Mutating an antibody against a Cro/CI family regulator

The starting design is an antibody Fv modelled against the helices of a predicted Cro/CI family transcriptional regulator from Desulfobacteraceae, possibly just one domain of that protein. Every structure and every effect on binding described here is predicted by computation, and none is measured.

The target sequence: MQDMDDFIIEQLKENPGLIPDLLRDTLQDLNSEDDNFKSLMKTIFYITKSKDGGVSELARKTGLTRQSLYRMFKKGNPTLKTLVSILNGLGVRLEIKAIHG

The starting design: VH: EVQLQESGPSLVKPSQTLSLTCSVTGDSISSEYVSWIRKFPGNKLEYMGYIDYSGSTYYHPSLKSRISITRDTSKNQHYLQLSSVTTEDTATYYCANSRLYYWGEGTLVTVSA VL: DIVLTQSPATLSVTPGDSVSLSCRASQSIIFVLHWYQQKSHESPRLLIKYLPFLRSGIPSRFSGSGSGTDFTLSINSVETEDFGMYFCQQSLPLPYTFGGGTKLEIK

Modelled complex:
Amino acid sequence: MQDMDDFIIEQLKENPGLIPDLLRDTLQDLNSEDDNFKSLMKTIFYITKSKDGGVSELARKTGLTRQSLYRMFKKGNPTLKTLVSILNGLGVRLEIKAIHG
Amino acid sequence: EVQLQESGPSLVKPSQTLSLTCSVTGDSISSEYVSWIRKFPGNKLEYMGYIDYSGSTYYHPSLKSRISITRDTSKNQHYLQLSSVTTEDTATYYCANSRLYYWGEGTLVTVSA
Amino acid sequence: DIVLTQSPATLSVTPGDSVSLSCRASQSIIFVLHWYQQKSHESPRLLIKYLPFLRSGIPSRFSGSGSGTDFTLSINSVETEDFGMYFCQQSLPLPYTFGGGTKLEIK
């Protein structure tokens, strides 16, 4: 299990073009009947670890402590303000599209 | 939540054009980006292609000369046309959303003289 | 095209057994592999997306593992509702491709 996490982190370092697709997929899963915030937080953890400076650099960019970030990665349910701050620190932003019904 | 349903004739003669409709209800994002997949006898699945948000299409290279995927977003419908069919095109045809989370029930199309 | 080879073609087991289903890619697909279940007269049902991510609502007895070219779907303590076909699918390069399937059947 730890070998799998390390493998995914290394692959994201080598293939950063996967990052937007992976985030989009896990964000879209939040619309299911079940709570998928844990999968989203784990995805953010992988991406954070794949970036130069890792969690320390994200903490610096967001103004959050490393402890706060690790707690968020495990428990998963940040405020919207915190989530936006983290995504911006990772170099991405949320985009809203209309749902046609 | 999101529902897709294929419709069209179940029997098509060789050399004719197979035409199917995918109706999408629930989530309008799914109505804008739809994939088509078919399952041959013997449980082999083939990804046929998609149409995306912009109306751009992708077609499997083996089908490129015969396939057309179009849509009408005002009706939440997508259309598959496959021309010059042979008995080897006999399959169950599915439409699905872009992430293949939600699949239609599938419709069996038999190509037979 | 990337060929996905699933083995075995058929697994005959008794409910309660734990099983592993193999999917091997002809070249690296990194971790962009998905698993589907299909029961008779039903459409495919996504179980696992992007190797480690279990879809919401899928029981925790299902898990995915692997790396690069060799991938495994594990089912701990098979239940009667688990019998059916299992397919792997890659979505790294187009065209997306599916494995030939593994049939999980009651012994």
């Amino acid at each position: 299990m730890q070998d799998m996490d390390d493998f995914i982190i290394e692959q994201l370092k080598e293939n950063p073009g996967l990052i937007p697709d992976l985030l989009r997929d896990t964000l879209q899963d939040l619309n299911s009947e079940d709570d998928n915030f844990k999968s989203l937080m784990k995805t953010i953890f992988y991406i954070t670890k794949s970036k130069d400076g890792g969690v320390s650099e994200l903490a610096r960019k967001t103004g959050l402590t490393r402890q706060s970030l690790y707690r968020m990665f495990k428990k998963g349910n940040p405020t919207l303000k915190t989530l936006v701050s983290i995504l911006n620190g990772l170099g991405v932003r949320l985009e809203i599209k209309a749902i046609h019904g | 939540e999101v529902q897709l349903q294929e419709s069209g004739p179940s029997l098509v003669k060789p050399s004719q054009t197979l035409s199917l409709t995918c109706s999408v209800t629930g989530d309008s994002i799914s109505s804008e980006y739809v994939s088509w997949i078919r399952k041959f006898p013997g449980n082999k699945l083939e990804y046929m292609g998609y149409i995306d948000y912009s109306g751009s299409t992708y077609y499997h290279p083996s089908l490129k000369s015969r396939i057309s995927i179009t849509r009408d977003t005002s009706k939440n419908q997508h259309y598959l046309q496959l021309s010059s069919v042979t008995t080897e095109d006999t399959a169950t045809y599915y439409c699905a959303n872009s992430r293949l989370y939600y699949w239609g029930e599938g419709t069996l199309v038999t190509v037979s003289a | 095209d990337i060929v996905l080879t699933q083995s075995p073609a058929t697994l005959s087991v008794t409910p309660g057994d734990s099983v592993s289903l193999s999917c091997r890619a002809s070249q690296s697909i990194i971790f962009v592999l998905h698993w589907y279940q299909q029961k008779s007269h039903e459409s495919p049902r996504l179980l696992i997306k992007y190797l480690p991510f279990l879809r919401s609502g899928i029981p925790s007895r299902f898990s995915g593992s692997g790396s690069g070219t060799d991938f495994t779907l594990s089912i701990n303590s098979v239940e009667t509702e688990d019998f059916g076909m299992y397919f792997c699918q890659q979505s790294l390069p187009l065209p997306y491709t599916f494995g030939g399937g593994t049939k999980l059947e009651i012994k």

Numbering is sequential along each chain, and residues without a VH or VL label belong to the target. VL supplies most of the interface, with CDR-L1 near Ile8, Gln11 and Leu18, and CDR-L2 reaching from Met4 to Tyr46. In CDR-H3, VH Arg99 forms salt bridges with Asp25 and Asp29. Each step mutates the baseline, meaning the best design so far.

What happens with VH S28D, VL Y50F and VL L51Y together? VH Ser28 touches Ile99, VL Tyr50 lies against Leu22 and hydrogen-bonds to Asp25, and VL Leu51 meets Met4. The combination scores far below the baseline, with no reliable pose. Losing the hydroxyl or adding bulk could be responsible, but this step cannot separate the mutations.

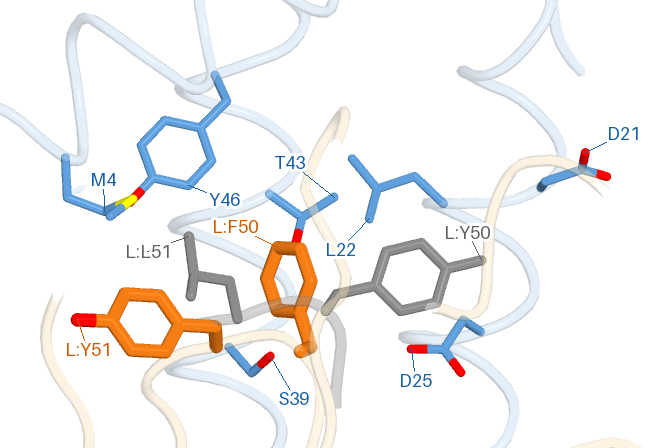
VL Y50F and L51Y near Met4, Leu22 and Asp25, with old side chains in gray, new ones in orange and target residues in blue. Only one of the repeated predictions is pictured each time, with dashes for its possible hydrogen bonds; the description keeps to bonds found in a majority of the models.

How does VH Y101S fare? In CDR-H3, VH Tyr101 rests against Asp29 and hydrogen-bonds to it. The mutation is predicted to be damaging, and the binder's placement becomes uncertain. Serine keeps a hydroxyl but probably cannot reach as far.

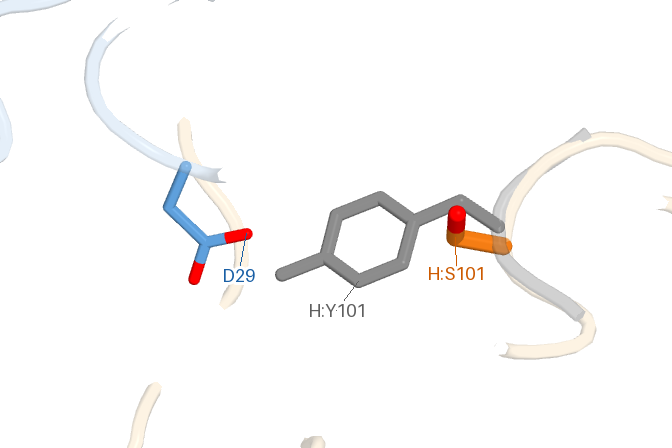
VH Y101S beside Asp29, laid onto the earlier pose.

What about VL F53I? The ring of VL Phe53, in CDR-L2, sits against Ser39 and Tyr46. The calculation strongly disfavors the change and finds no dependable pose. Isoleucine is still hydrophobic, so the trouble may be its shape, which branches right next to the backbone.

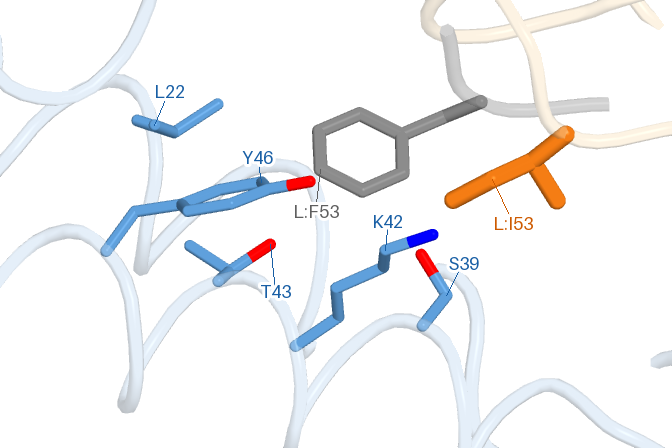
VL F53I near Leu22, Ser39, Lys42 and Tyr46.

What does VH Y101A do to the position facing Asp29? It scores far below the baseline, again without a settled pose. Alanine has neither ring nor hydroxyl, and together with serine it suggests that a small side chain is insufficient here.

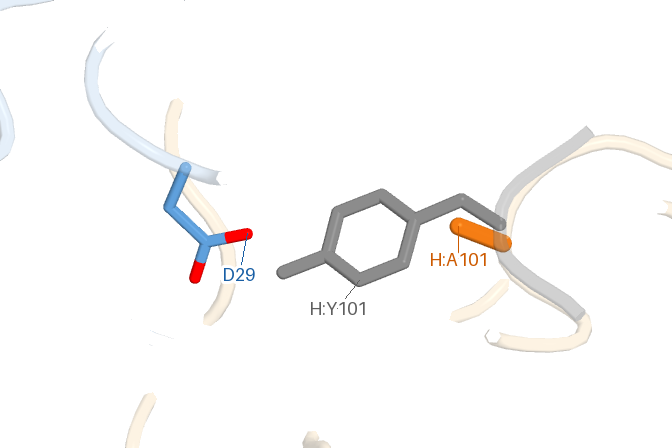
VH Y101A beside Asp29, laid onto the earlier pose.

How do VH D27G, VH Y53M and VL F31Q combine? VH Asp27 only grazes Ile99 and His100, and VH Tyr53 brushes Lys97, while VL Phe31 nestles among Ile8, Gln11, Leu12 and Leu22. The set is predicted to be very damaging and cannot be placed with confidence. A polar amide in that greasy patch is a plausible cause, though it is not tested alone.

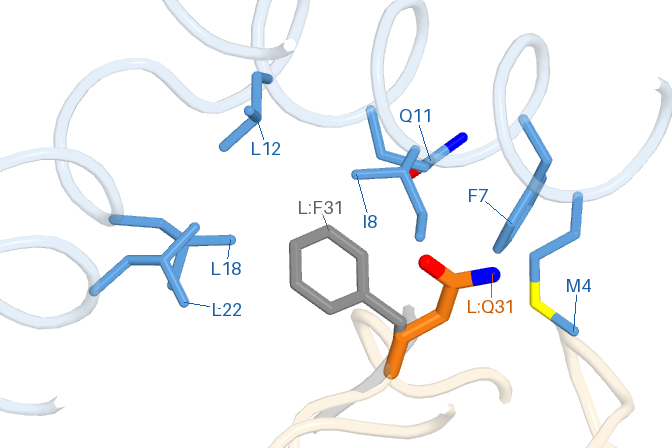
VL F31Q among Ile8, Gln11, Leu12 and Leu22, laid onto the earlier pose.

What comes of VH R99H, VH Y101K and VL L51F? These replace the arginine paired with Asp25 and Asp29, the tyrosine bonded to Asp29, and the leucine touching Met4. The trio is disfavored by the calculation, and its pose is unresolved. Histidine is shorter than arginine and mostly neutral, so it may give up the salt bridges, but any of the three could contribute.

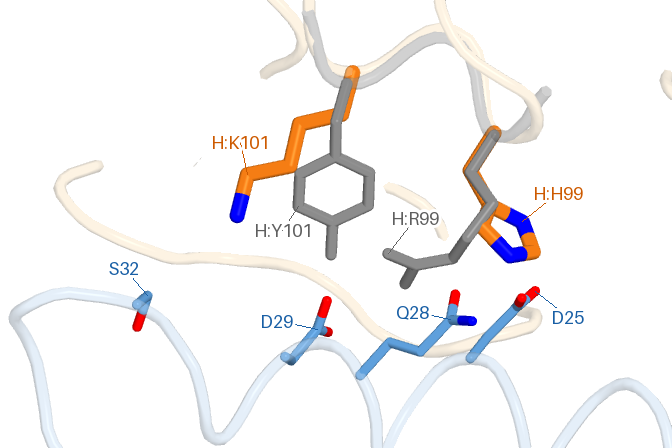
VH R99H and Y101K near Asp25, Gln28 and Asp29, laid onto the earlier pose.

Where does VL I30N lead? In CDR-L1, VL Ile30 contacts Gln11, Asn15 and Leu18. The mutation scores far above the baseline and is carried forward. VL Asn30 lies against Gln11 and hydrogen-bonds to it. This edge of the site is partly polar, which probably suits a side chain with a polar group better than pure hydrocarbon.

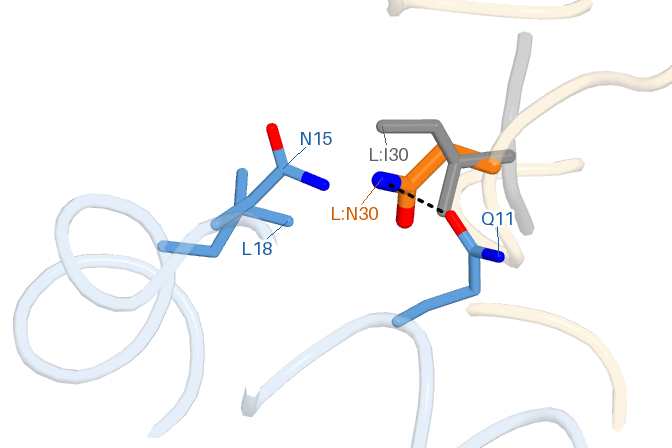
VL I30N near Gln11, Asn15 and Leu18.

And VL F31L, next door? VL Phe31 now touches Phe7, Ile8, Gln11, Leu12 and Leu22. The swap is predicted to be damaging. Leucine retains Ile8, Gln11 and Leu12 but loses Phe7 and Leu22, suggesting that the patch needs the breadth of a ring as well as hydrophobicity.

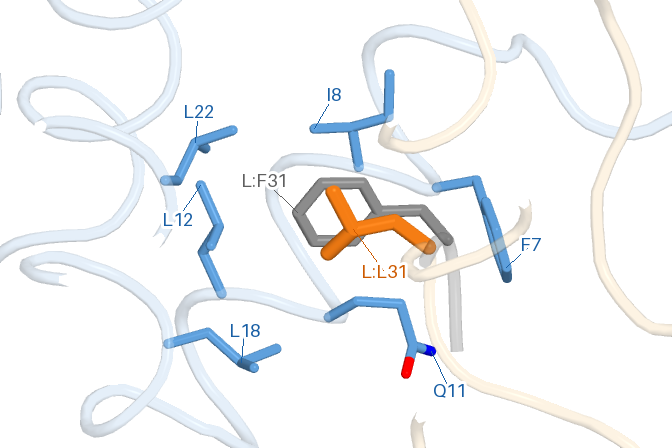
VL F31L among Phe7, Ile8, Gln11, Leu12 and Leu22.

What follows from VH D27E, VH R99Q and VL F53S? VH Asp27 skims Ile99. VH Arg99 currently pairs with Asp21 and Asp25, close to the like charge of Arg24, and VL Phe53 meets Ser39, Lys42 and Tyr46. The variant is strongly disfavored, with no trustworthy pose. It gives up both a positive charge and a hydrophobic side chain, and either loss might matter.

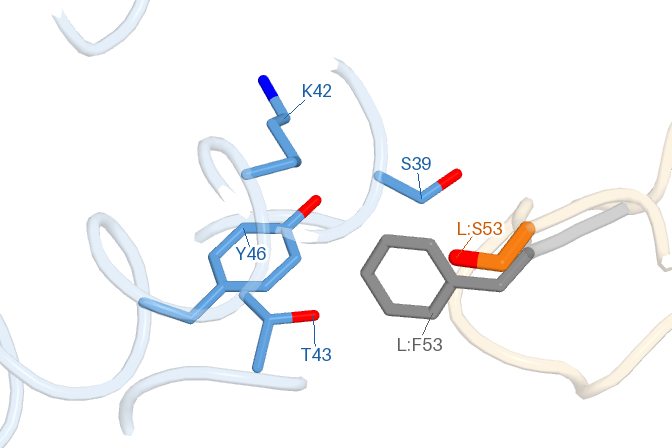
VL F53S near Ser39, Lys42 and Tyr46, laid onto the earlier pose.

How does VL F53L compare, replacing that same ring against Ser39, Lys42 and Tyr46? It is predicted to be advantageous and joins the baseline. Leucine keeps Ser39 and Lys42 and lets go of Tyr46, while the backbone of VL Leu54 gains a hydrogen bond to Ser39. Leucine branches farther from the backbone than isoleucine, which may let the loop settle against the helix.

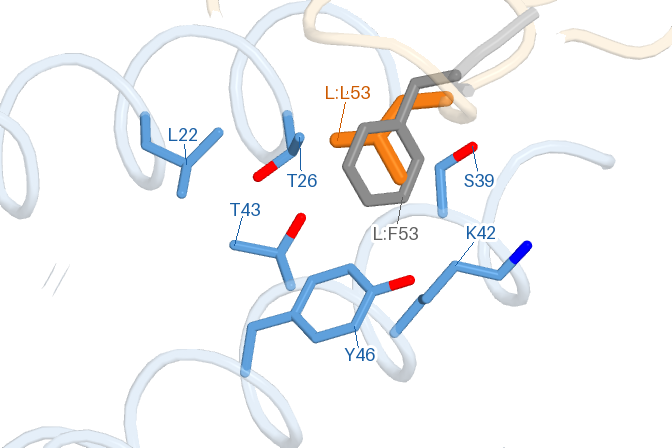
VL F53L near Ser39, Lys42, Thr43 and Tyr46.

What is the effect of VL Y50R? VL Tyr50 lies across Leu22 and Asp25, hydrogen-bonding to the latter. The mutation scores far below the baseline. The binder adopts a different pose, in which the arginine touches Thr26, forms a salt bridge with Asp29 and hydrogen-bonds to Ser39. These bonds apparently do not make up for the tyrosine's fit.

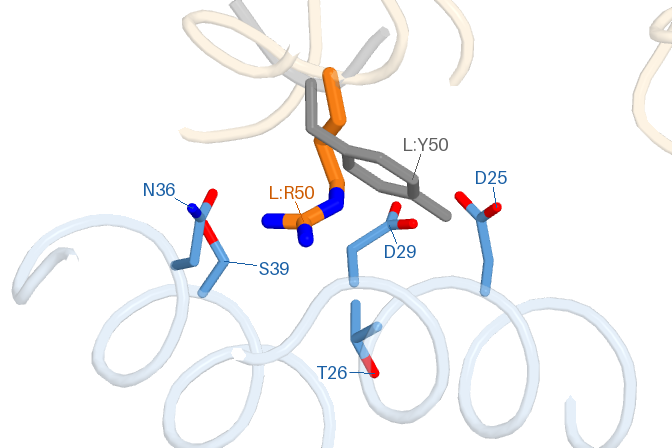
VL Y50R near Asp25, Thr26, Asp29 and Ser39, with the old binder laid onto the new pose.

What do VL N30Y, K49R and P52V do together? VL Asn30 bonds to Gln11, and VL Pro52 touches Met4 and Ile8. In the framework, VL Lys49 pairs with Asp29 and hydrogen-bonds to the backbone of Asp25. The calculation favors the set, which becomes the baseline.

VL Tyr30 trades Gln11 for Asn15 and Leu18, VL Arg49 keeps the Asp29 salt bridge, and VL Val52 adds Tyr46 to its contacts. Elsewhere, VL Phe31 exchanges Phe7 for Leu18, and VH Arg99 moves away from Arg24 and its Asp25 salt bridge toward Gln28 and Asp29. Better packing and less repulsion may both help, but no single mutation can take the credit.

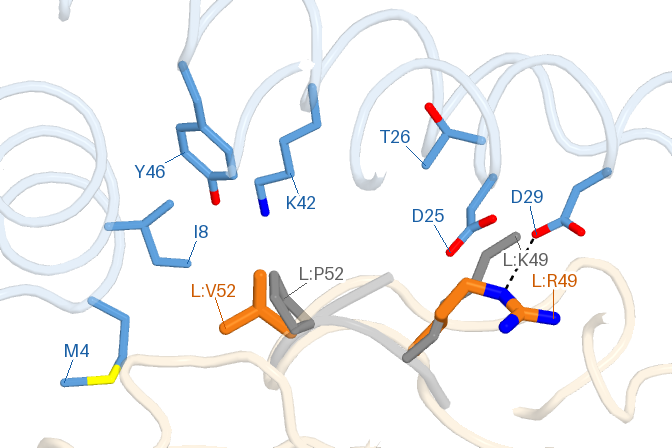
VL P52V and K49R near Met4, Ile8, Asp29 and Tyr46.

How about VH S30N with VL L33I and Y96W? VH Ser30 touches Ile99, and neither VL residue has a lasting target contact. The set is predicted to be tolerated, scoring about level with the baseline, and is not kept. VH Asn30 only brushes Gln28, Asn31 and Ser32, and the new VL side chains also lack steady contacts. VH Ile29 picks up Asn31 and Ile99, and VH Arg99 regains its Asp25 salt bridge, to no evident benefit.

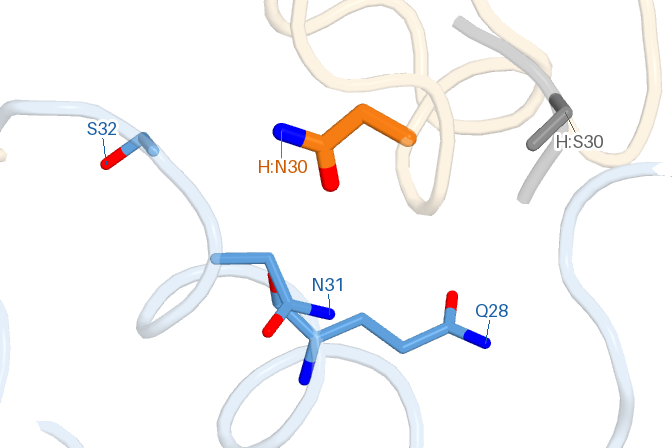
VH S30N near Gln28, Asn31 and Ser32, with the old binder laid onto the new pose.

What does VL L51Y do alone? VL Leu51 now rests against Phe7. The mutation is predicted to be very damaging, leaving no convincing pose. Tyrosine may be too bulky here, which fits the earlier combinations that put a ring at this position.

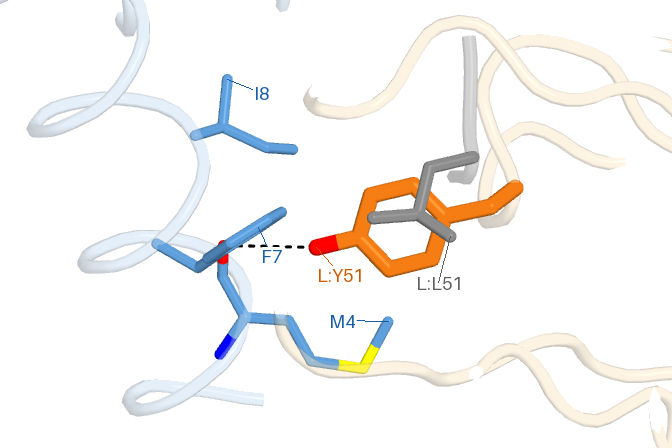
VL L51Y near Met4, Phe7 and Ile8.

What results from VH Y101D, VL F31N and VL Y50G? VH Tyr101 now touches Asp29 and Ser32 and hydrogen-bonds to Asp34 and Asn36. VL Phe31 fills the hydrophobic patch, and VL Tyr50 spans Leu22 and Asp25. The variant falls far below the baseline and has no clear placement. Removing these rings and adding a negative charge near aspartates could each be costly.

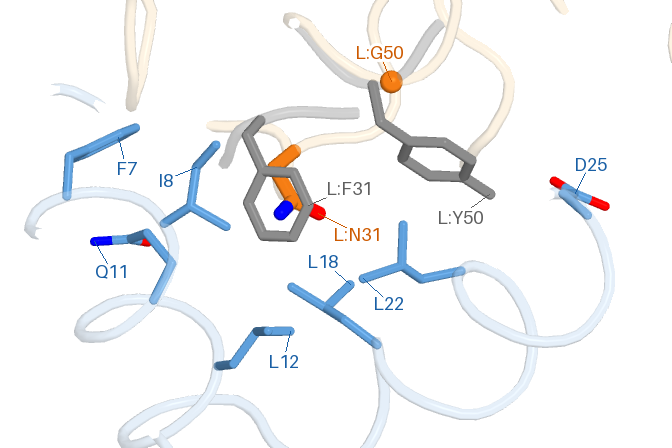
VL F31N and Y50G near Ile8, Leu12, Leu22 and Asp25, laid onto the earlier pose.

How do VH S30Y, VL F31M and VL L53M fare? VH Ser30 meets Ile99, VL Phe31 contacts Ile8, Gln11, Leu12, Leu18 and Leu22, and VL Leu53 touches Ser39 and Lys42. The combination is disfavored. VH Tyr30 bonds to the backbone of Gln28, but VL Met31 loses Gln11 and Leu22, and VL Met53 shifts to Leu22, Thr43 and Tyr46. The bond from VL Leu54 to Ser39 and the contact from VL Val52 to Tyr46 also disappear. These losses may outweigh the gains, though their shares are unknown.

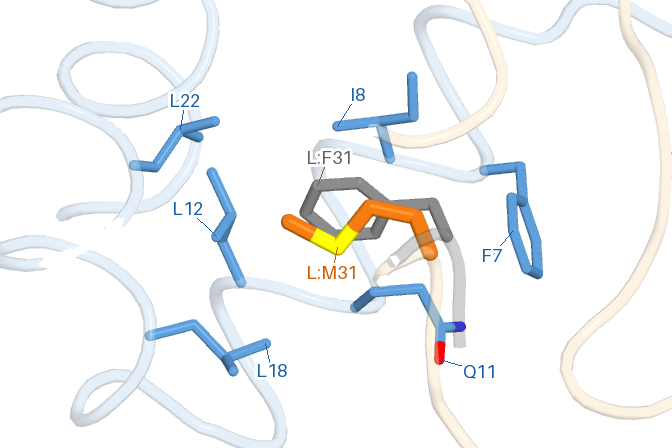
VL F31M among Ile8, Gln11, Leu12, Leu18 and Leu22.

The best design overall carries VL I30Y (by way of asparagine), K49R, P52V and F53L. It scores far above the start, and its interface is predicted with confidence.

The final design: VH: EVQLQESGPSLVKPSQTLSLTCSVTGDSISSEYVSWIRKFPGNKLEYMGYIDYSGSTYYHPSLKSRISITRDTSKNQHYLQLSSVTTEDTATYYCANSRLYYWGEGTLVTVSA VL: DIVLTQSPATLSVTPGDSVSLSCRASQSIYFVLHWYQQKSHESPRLLIRYLVLLRSGIPSRFSGSGSGTDFTLSINSVETEDFGMYFCQQSLPLPYTFGGGTKLEIK

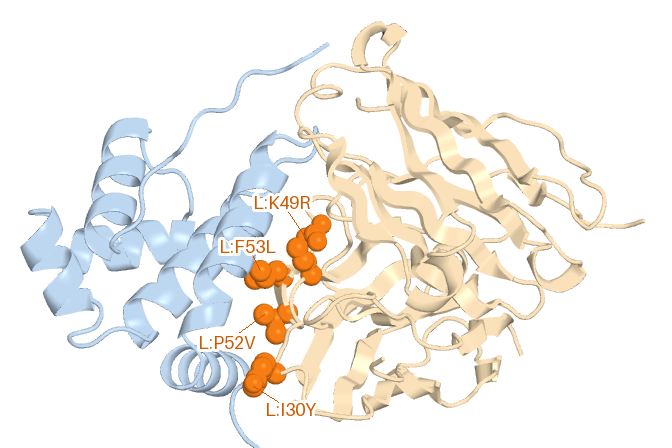
The whole final complex, with the target in pale blue, the binder in pale orange and side chains that differ from the start as orange spheres.

The predictions favor a binder that covers the target's hydrophobic helical face and meets its acidic stretch with hydrogen-bond donors and positive charge. That means phenylalanine at VL 31 among Ile8, Leu12 and Leu22, tyrosine at VL 50 between Leu22 and Asp25, and tyrosine at VH 101 beside Asp29. Leucine suits VL 51 and VL 53, while VL 30 appears to prefer a side chain with a polar group. Arginines at VH 99 and VL 49 and valine at VL 52 belong to the favored design, although none is tested alone.

The calculations argue against shrinking VL Phe31 or VH Tyr101, putting a large ring at VL 51 or isoleucine at VL 53, and trading VL Tyr50 for arginine, even with acidic partners nearby.